Changes to a Minibinder for an AidA/PixA Family Protein from Shewanella

The target is an AidA/PixA family protein from Shewanella, and the binder is a helical protein of 64 residues. The structures and binding outcomes described here all come from a structure prediction model, not from laboratory measurement.

Target sequence: MSEVIDVLIEMDLESMPELSQDKANPTKGLNNFIFLRVKDANGVTGQGGAELRIKGEVGDNVRWRSTSLSGNFEKSVVLYNFASQSSQGGEISTPALHGGVKNEKTLTTKIMTPEQGGLPLSTELIATPYNYMESNLEAHGTITYQFSFQVNDSGSGELIGYGTWDPFINIED

Starting design: SSEEFKALMRALLEAFRQGDKEGAKRFLQQLEQYLNENDGDDEEMQQQRAQYDYVKYLFFEDDQ

Predicted starting complex, target first:
């Protein structure tokens, strides 16, 4: 059975410099404001950082969730573009955005909540401003990938700007 | 306050980036204390609790 690899992308949107207003030319150099984390079993190098290298096996699904330090409450982030470079034959499917792709500056989605008294977690549908991209790991190899993201004011919906960064995936058999 | 929550979340994430797992656990505990001391039902508090729960689940609770 395939496994799911959840990647949390936390961004310090409030501390970022002025962001590009040109969707085709997002701002680079934002690594100090971008924090990626996976469970340790899927982390290779760079846990907690912007250039996290994750690992999975062919057939696994990766889900990238982007959020801000306020949980998208004050400013929100949505991933809107993906590019990759493969080496040694690595392949993933084109990531698909879930949680209301074309309309999200901030979207309400569902999250898990803990049961009374802790573990195990139960599931419950509640509104949340989280979105995620999902892809399948299709072939053994190494991928350098790039997401672009859009930042909006969560209250007004106004565009704040665009950014980008590029982390890594190792795909094993 | 929103500023206090964001500062603690930033500190937690920075501790993870530095490989400081003990520091990250300490900041997670401070986030829990903040949430206990700011016991409200408004939308901001609900979002803060949801984010805390998810970070705790994903990064601090090894489950199968």

In the starting model, the binder's first and third helices make most of the contacts. On helix 1, Lys6 forms a salt bridge with target Glu74, Met9 sits against target Leu69, Arg10 pairs with target Asp12, Leu13 lies on target Glu10 and Phe35, and Arg17 reaches the loop at target Asn31 and Asn32. On helix 3, Glu43, Glu44 and Gln47 face target Phe73, Tyr54 meets target Leu8 and Arg65, and Leu58, Phe59 and Asp63 lie near target Arg37 and Lys39. Helix 2 adds a salt bridge from Lys21 to target Asp40. Each mutant below starts from the working design, meaning the best so far, and replaces it only if predicted to be better.

1. The first mutant carries E43L and Q47V, both on helix 3. It is predicted to bind better than the starting design and becomes the working design. Glu43 and Gln47 both lay against target Phe73. Leu43 and Val47 still do, and Val47 also touches target Gly71. A likely reason is that nonpolar side chains suit an aromatic ring better than a charged or polar one does. The two changes came together, so neither can be credited alone.

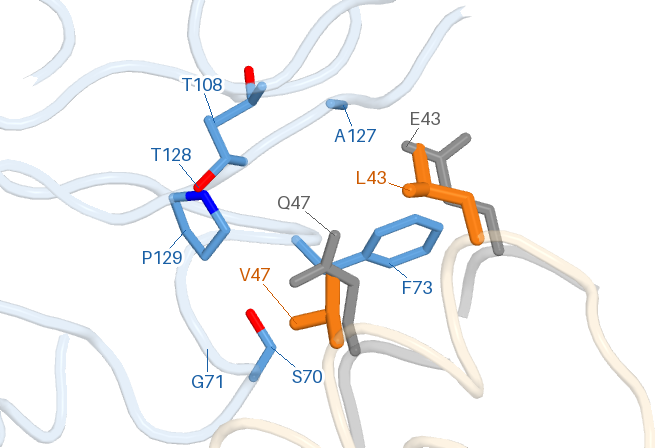
Close-up of Q47V and E43L, with the old side chains in gray, the new ones in orange, and target residues including Gly71 and Phe73 in blue. These views use one predicted model apiece and draw its polar contacts as dashes; the text counts only contacts that most of the models share.

2. The next mutant combines F5Y on helix 1 with E44M and Q51H on helix 3. It outperforms the working design in silico and takes its place. Residue 5 only grazes target Leu69 before and after. Glu44 sat on target Phe73 but close to the like charge of target Glu74; Met44 keeps the ring contact without the charge, which may help. His51 keeps the hydrogen bond to target Glu10 and one to the backbone of target Gly71, loses the one to the backbone of Ser68, and packs against Glu10, Leu69 and Gly71.

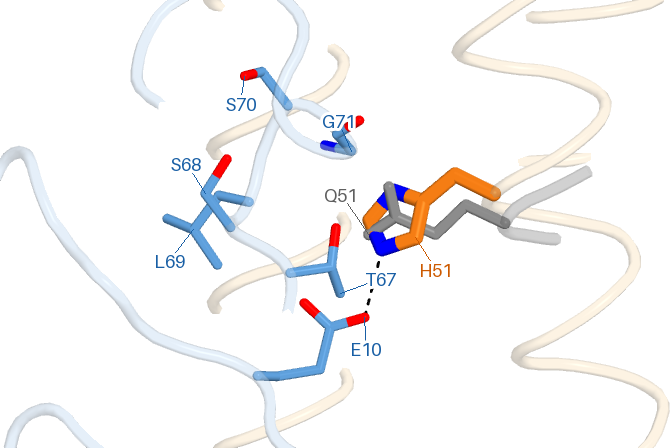
Close-up of Q51H beside target Glu10, Ser68, Leu69 and Gly71.

3. This mutant brings R17Y on helix 1 with Y54K and E61A on helix 3. It is predicted to bind far more weakly, so the working design stays. Arg17 had hydrogen-bonded to the backbone of target Asn31 and Asn32; Tyr17 keeps only packing on target Gly48 and Gly49. Lys54 leaves target Leu8 and Arg65 for Tyr130, and residue 61 swaps a backbone hydrogen bond to target Lys39 for packing. The whole pose also shifts. Losing the arginine's hold on the loop is a plausible cause, though the changes are not separated.

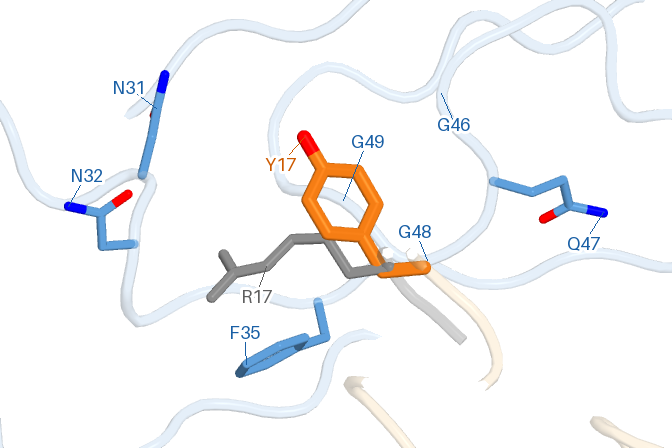
Close-up of R17Y near target Asn31, Asn32, Phe35, Gly48 and Gly49.

4. Here Y5W and M9W, on helix 1, join D63R near the end of helix 3. The mutant is inferior by the score and is not kept. Trp5 gains a hydrogen bond to the backbone of target Leu69, and Trp9 adds contact with target Glu10 to its place on Leu69. Meanwhile His51 loses its packing on both of those residues. Asp63 had rested near target Asp40, whereas Arg63 lies against target Lys39. Two positive charges so close may count against the mutant, since the new tryptophan contacts alone would not suggest a loss.

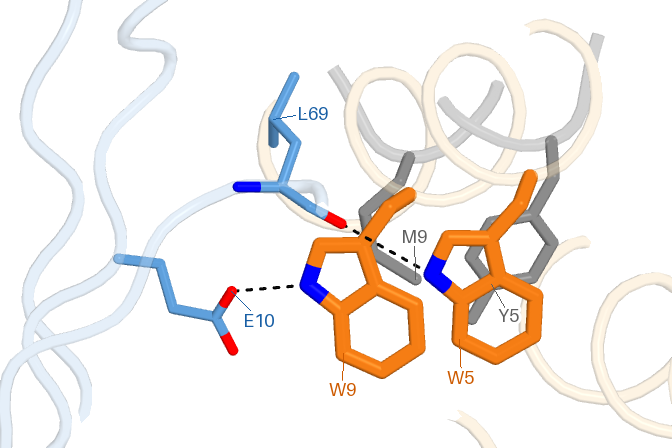
Close-up of M9W and Y5W beside target Glu10 and Leu69.

5. The changes are R10D on helix 1, L58M on helix 3 and Q64R in the tail. This mutant is expected to be a much weaker binder, and the working design stands. Arg10 had formed a salt bridge with target Asp12 and touched target Leu69, Leu58 had packed on target Leu8 and Lys39, and Gln64 had brushed Lys39. The model gives no dependable placement for the mutant, so its new contacts cannot be read. An acid at position 10 would probably repel Asp12, but that remains an inference.

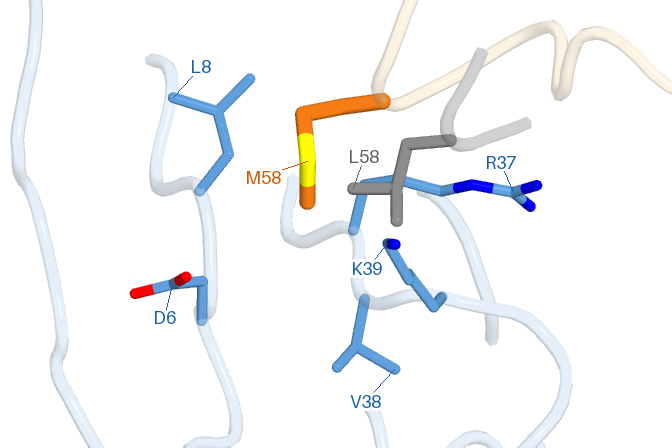
Close-up of L58M in the region of target Asp6, Leu8, Arg37, Val38 and Lys39.

6. Three alanines arrive together: L13A and R17A on helix 1, and L58A on helix 3. The mutant underperforms in silico by a wide margin and is set aside. Leu13 had filled the space by target Glu10 and Phe35, but Ala13 only grazes target Arg37. Ala17 keeps Gly48 and loses the hydrogen bonds to the backbone of target Asn31 and Asn32. Ala58 hardly meets target Lys39, and the pose moves. Alanine is probably too small to replace these contacts, though no single position can be blamed.

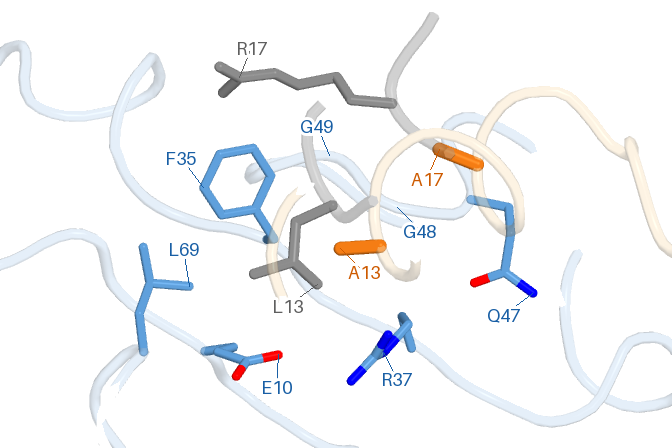
Close-up of R17A and L13A near target Glu10, Phe35, Arg37 and Gly48.

7. This mutant pairs K6R on helix 1 with F59Q on helix 3. It is predicted to bind worse, and the working design remains. Arg6 preserves the salt bridges to target Glu14 and Glu74, so the charge pairing survives. Phe59 had packed on target Arg37; Gln59 hydrogen-bonds to it instead. The pose shifts, and Leu58 leaves target Lys39. Giving up a large aromatic side chain at position 59 may be the cost, but the shift blurs the comparison.

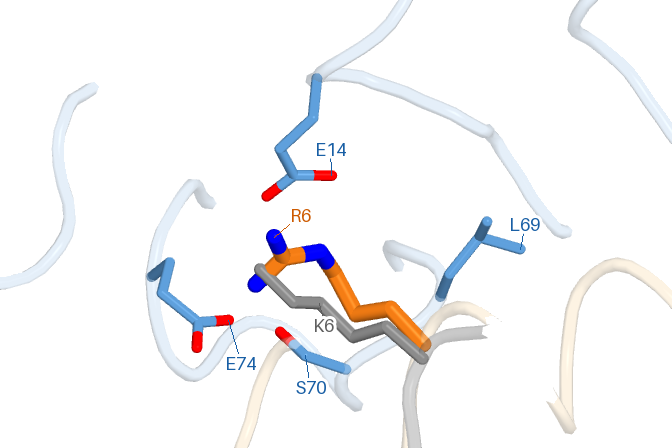
Close-up of K6R beside target Glu14, Leu69, Ser70 and Glu74.

8. Y5Q and R10L, on helix 1, come with L58F on helix 3. By the score this mutant is level with the working design, which therefore stays. Gln5 gains a hydrogen bond to the backbone of target Leu69. Leu10 gives up the salt bridge to target Asp12 but packs on Asp12, Phe35 and Leu69. Phe58 moves from target Lys39 toward Asp6 and Val7 while keeping Leu8. Added nonpolar contact may offset the lost charge pair, leaving little net change.

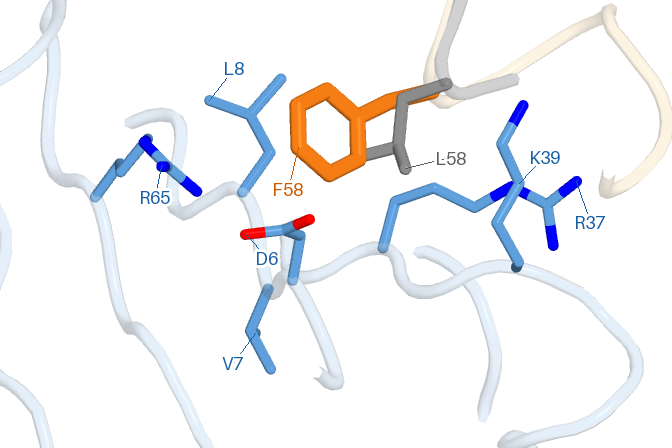
Close-up of L58F among target Asp6, Val7, Leu8, Arg37 and Lys39.

9. All three changes fall on helix 3: M44T, V47S and F59K. The mutant is predicted to bind far worse, and the working design is unchanged. Met44 and Val47 had both packed on target Phe73; Thr44 and Ser47 merely brush it. Lys59 likewise keeps only a faint contact with target Arg37, where Phe59 had packed. Smaller, more polar side chains probably cover Phe73 poorly, and a positive charge facing Arg37 is unlikely to help. The shares of the three are unknown.

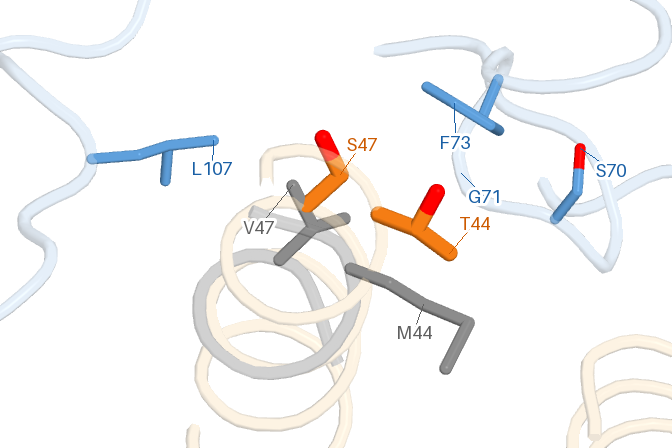
Close-up of V47S and M44T around target Ser70, Gly71, Phe73 and Leu107.

10. F16W on helix 1 is joined by Y54L and V55I on helix 3. This mutant is superior by the score and becomes the working design. Trp16 stays on target Arg37, as Phe16 did. Leu54 loses the hydrogen bond to target Arg65 and the contact with Leu8, but still packs on Arg65 and gains Tyr130. Ile55 packs on Leu8, which Val55 only grazed. Nonpolar side chains at 54 and 55 may suit this patch, but the three changes are not separated.

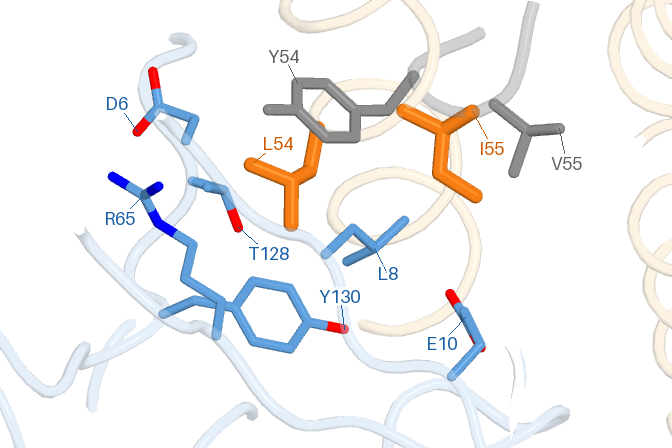
Close-up of Y54L and V55I near target Leu8, Glu10, Arg65 and Tyr130.

11. E3A, K6M and L13V all lie on helix 1. The mutant is predicted to bind about as well as the working design, so nothing is carried forward. Ala3 removes a negative charge near target Glu74 but makes no steady contact. Met6 gives up the salt bridges to target Glu14 and Glu74, yet still packs on both and on Leu69 and Ser70. Val13 keeps target Glu10 and Phe35 and adds Leu69. The long, nonpolar methionine may make up in packing for the charge it lacks.

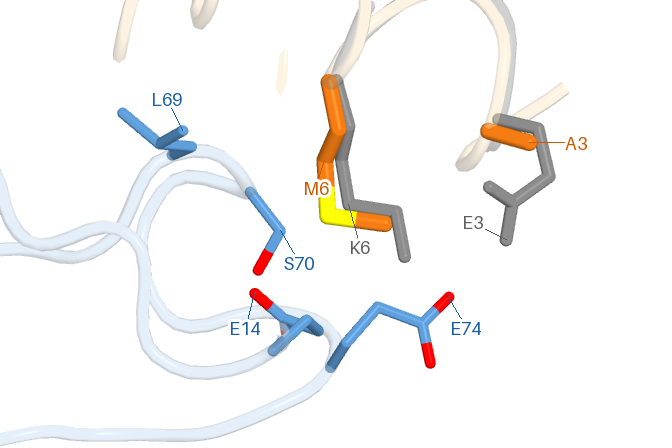
Close-up of K6M and E3A beside target Glu14, Leu69, Ser70 and Glu74.

12. R10H and L13Y on helix 1 are combined with A50K on helix 3. This one is expected to be a weaker binder, and the working design holds. His10 loses the salt bridge to target Asp12 but packs on Phe35 and Leu69. Tyr13 covers the same target Glu10 and Phe35 as Leu13, and Lys50 finds no steady partner. Nearby, Arg17 loses its hydrogen bond to the backbone of target Asn32 and its packing on Gly48 and Gly49, which may explain the drop.

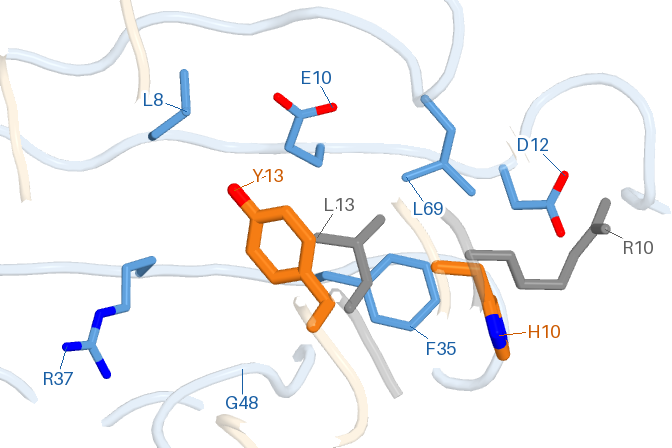
Close-up of L13Y and R10H around target Glu10, Asp12, Phe35 and Leu69.

13. The mutant has Y5W and M9Y on helix 1 and L58Y on helix 3. It is predicted to bind much more weakly and is not adopted. On paper it gains contacts: Trp5 hydrogen-bonds to the backbone of target Leu69, Tyr9 to target Glu10, and Tyr58 to target Arg65, while also packing on Asp6, Val7 and Leu8. Lys6 loses packing on target Ser70 and Glu74, and His51 on Glu10. These losses look too small to explain so large a fall.

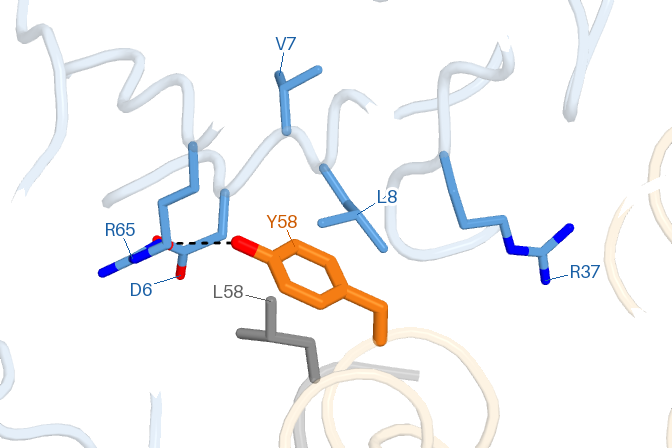
Close-up of L58Y among target Asp6, Val7, Leu8, Arg37 and Arg65.

14. K6M and L13V return on helix 1, now with E14H. The mutant is predicted to bind more tightly than the working design and replaces it. Met6 and Val13 make the contacts seen before, again without the lysine's salt bridges. His14 packs on target Phe35, as Glu14 did, and an aromatic ring may suit that neighbor better than an acid. Because K6M and L13V with E3A brought no gain, E14H is a candidate for the difference, but it was never tested alone.

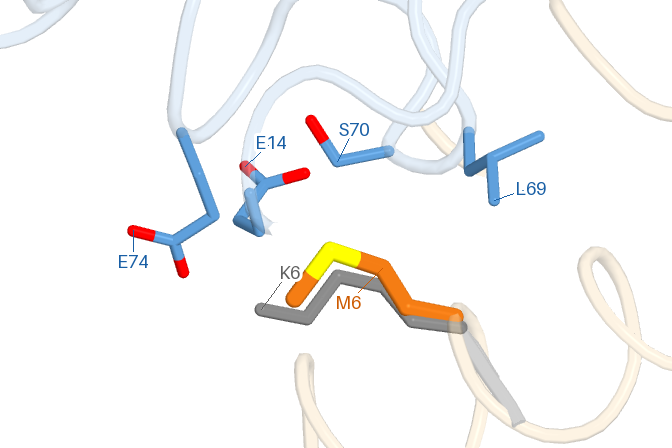
Close-up of K6M beside target Glu14, Leu69, Ser70 and Glu74.

15. W16M on helix 1 is tested with M44E and L54Y on helix 3. The mutant underperforms in silico, and the working design stays. Trp16 had packed on target Leu8 and Arg37; Met16 keeps only Arg37. Glu44 still touches target Phe73 but again sits close to the like charge of Glu74, a likely handicap. Tyr54 exchanges target Tyr130 for Leu8 and Leu107 while holding Arg65.

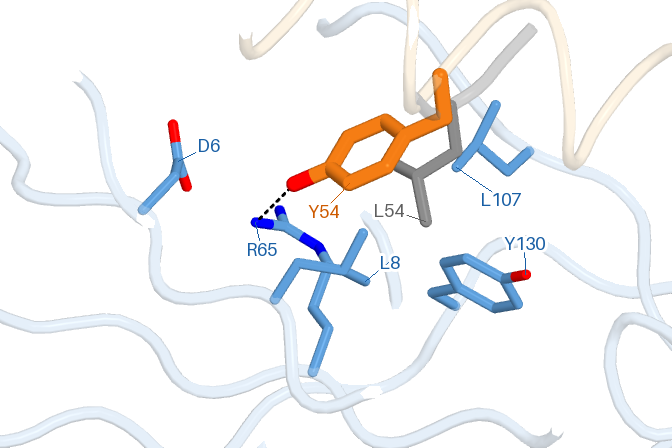
Close-up of L54Y near target Leu8, Arg65, Leu107 and Tyr130.

16. L54E and L58V sit one helical turn apart on helix 3. Together they are predicted to bind worse, and the working design is retained. Glu54 gains a salt bridge with target Arg65 but loses Tyr130. Val58 trades target Asp6 for Leu8 and Arg37. Around them, Trp16 and Phe59 both lose target Leu8, and Phe59 also leaves Val38. The new charge pair probably does not repay that lost nonpolar packing.

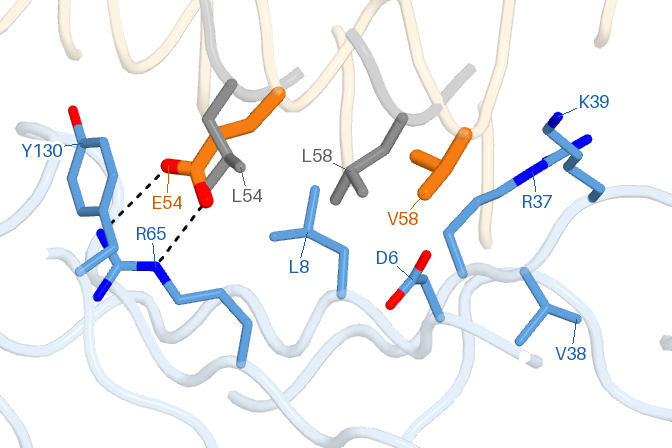
Close-up of L58V and L54E around target Asp6, Leu8, Arg37, Arg65 and Tyr130.

The best design overall is the fourteenth mutant, which is predicted to bind far better than the starting design.

Final design: SSEEYMALMRALVHAWRQGDKEGAKRFLQQLEQYLNENDGDDLMMQVQRAHYDLIKYLFFEDDQ

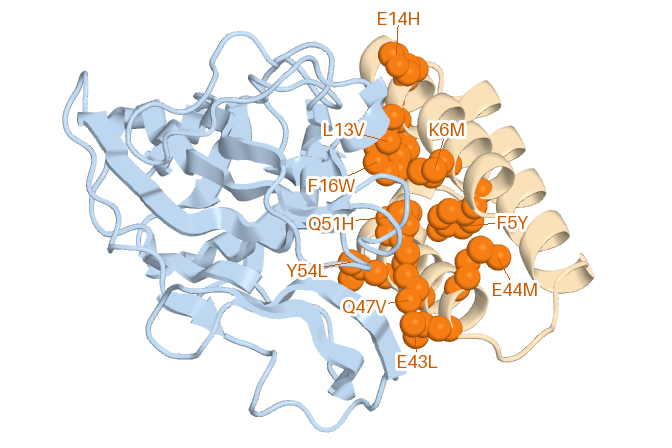
The whole final complex, with the target in pale blue, the binder in pale orange, and the side chains that differ from the start as orange spheres.

What does this target want from a binder? Around target Phe73, the predictions favor nonpolar side chains at binder positions 43, 44 and 47, and disfavor mutants with small polar residues at 44 and 47 or an acid at 44. Around target Leu8, Arg37 and Tyr130, they favor a large aromatic at 16 and 59 and leucine at 54; glutamine or lysine at 59 came with losses. Leucine at 58 is the safest choice, since phenylalanine merely held level and every other substitution came with a loss.

On helix 1, arginine at 17 looks valuable for its hydrogen bonds to the target's loop backbone, and both mutants lacking it fell far. Position 13 wants a mid-sized nonpolar side chain, and position 6 accepts methionine in place of lysine. Position 10 tolerates arginine or leucine, while an acid facing target Asp12 is best avoided. Methionine at 9 is favored over tryptophan or tyrosine, although both were tried only alongside Y5W. Near target Lys39, a positive charge at 63 is a poor bet. Most changes were made in groups, so these remain preferences of the model, and whether any of these designs truly binds is unknown.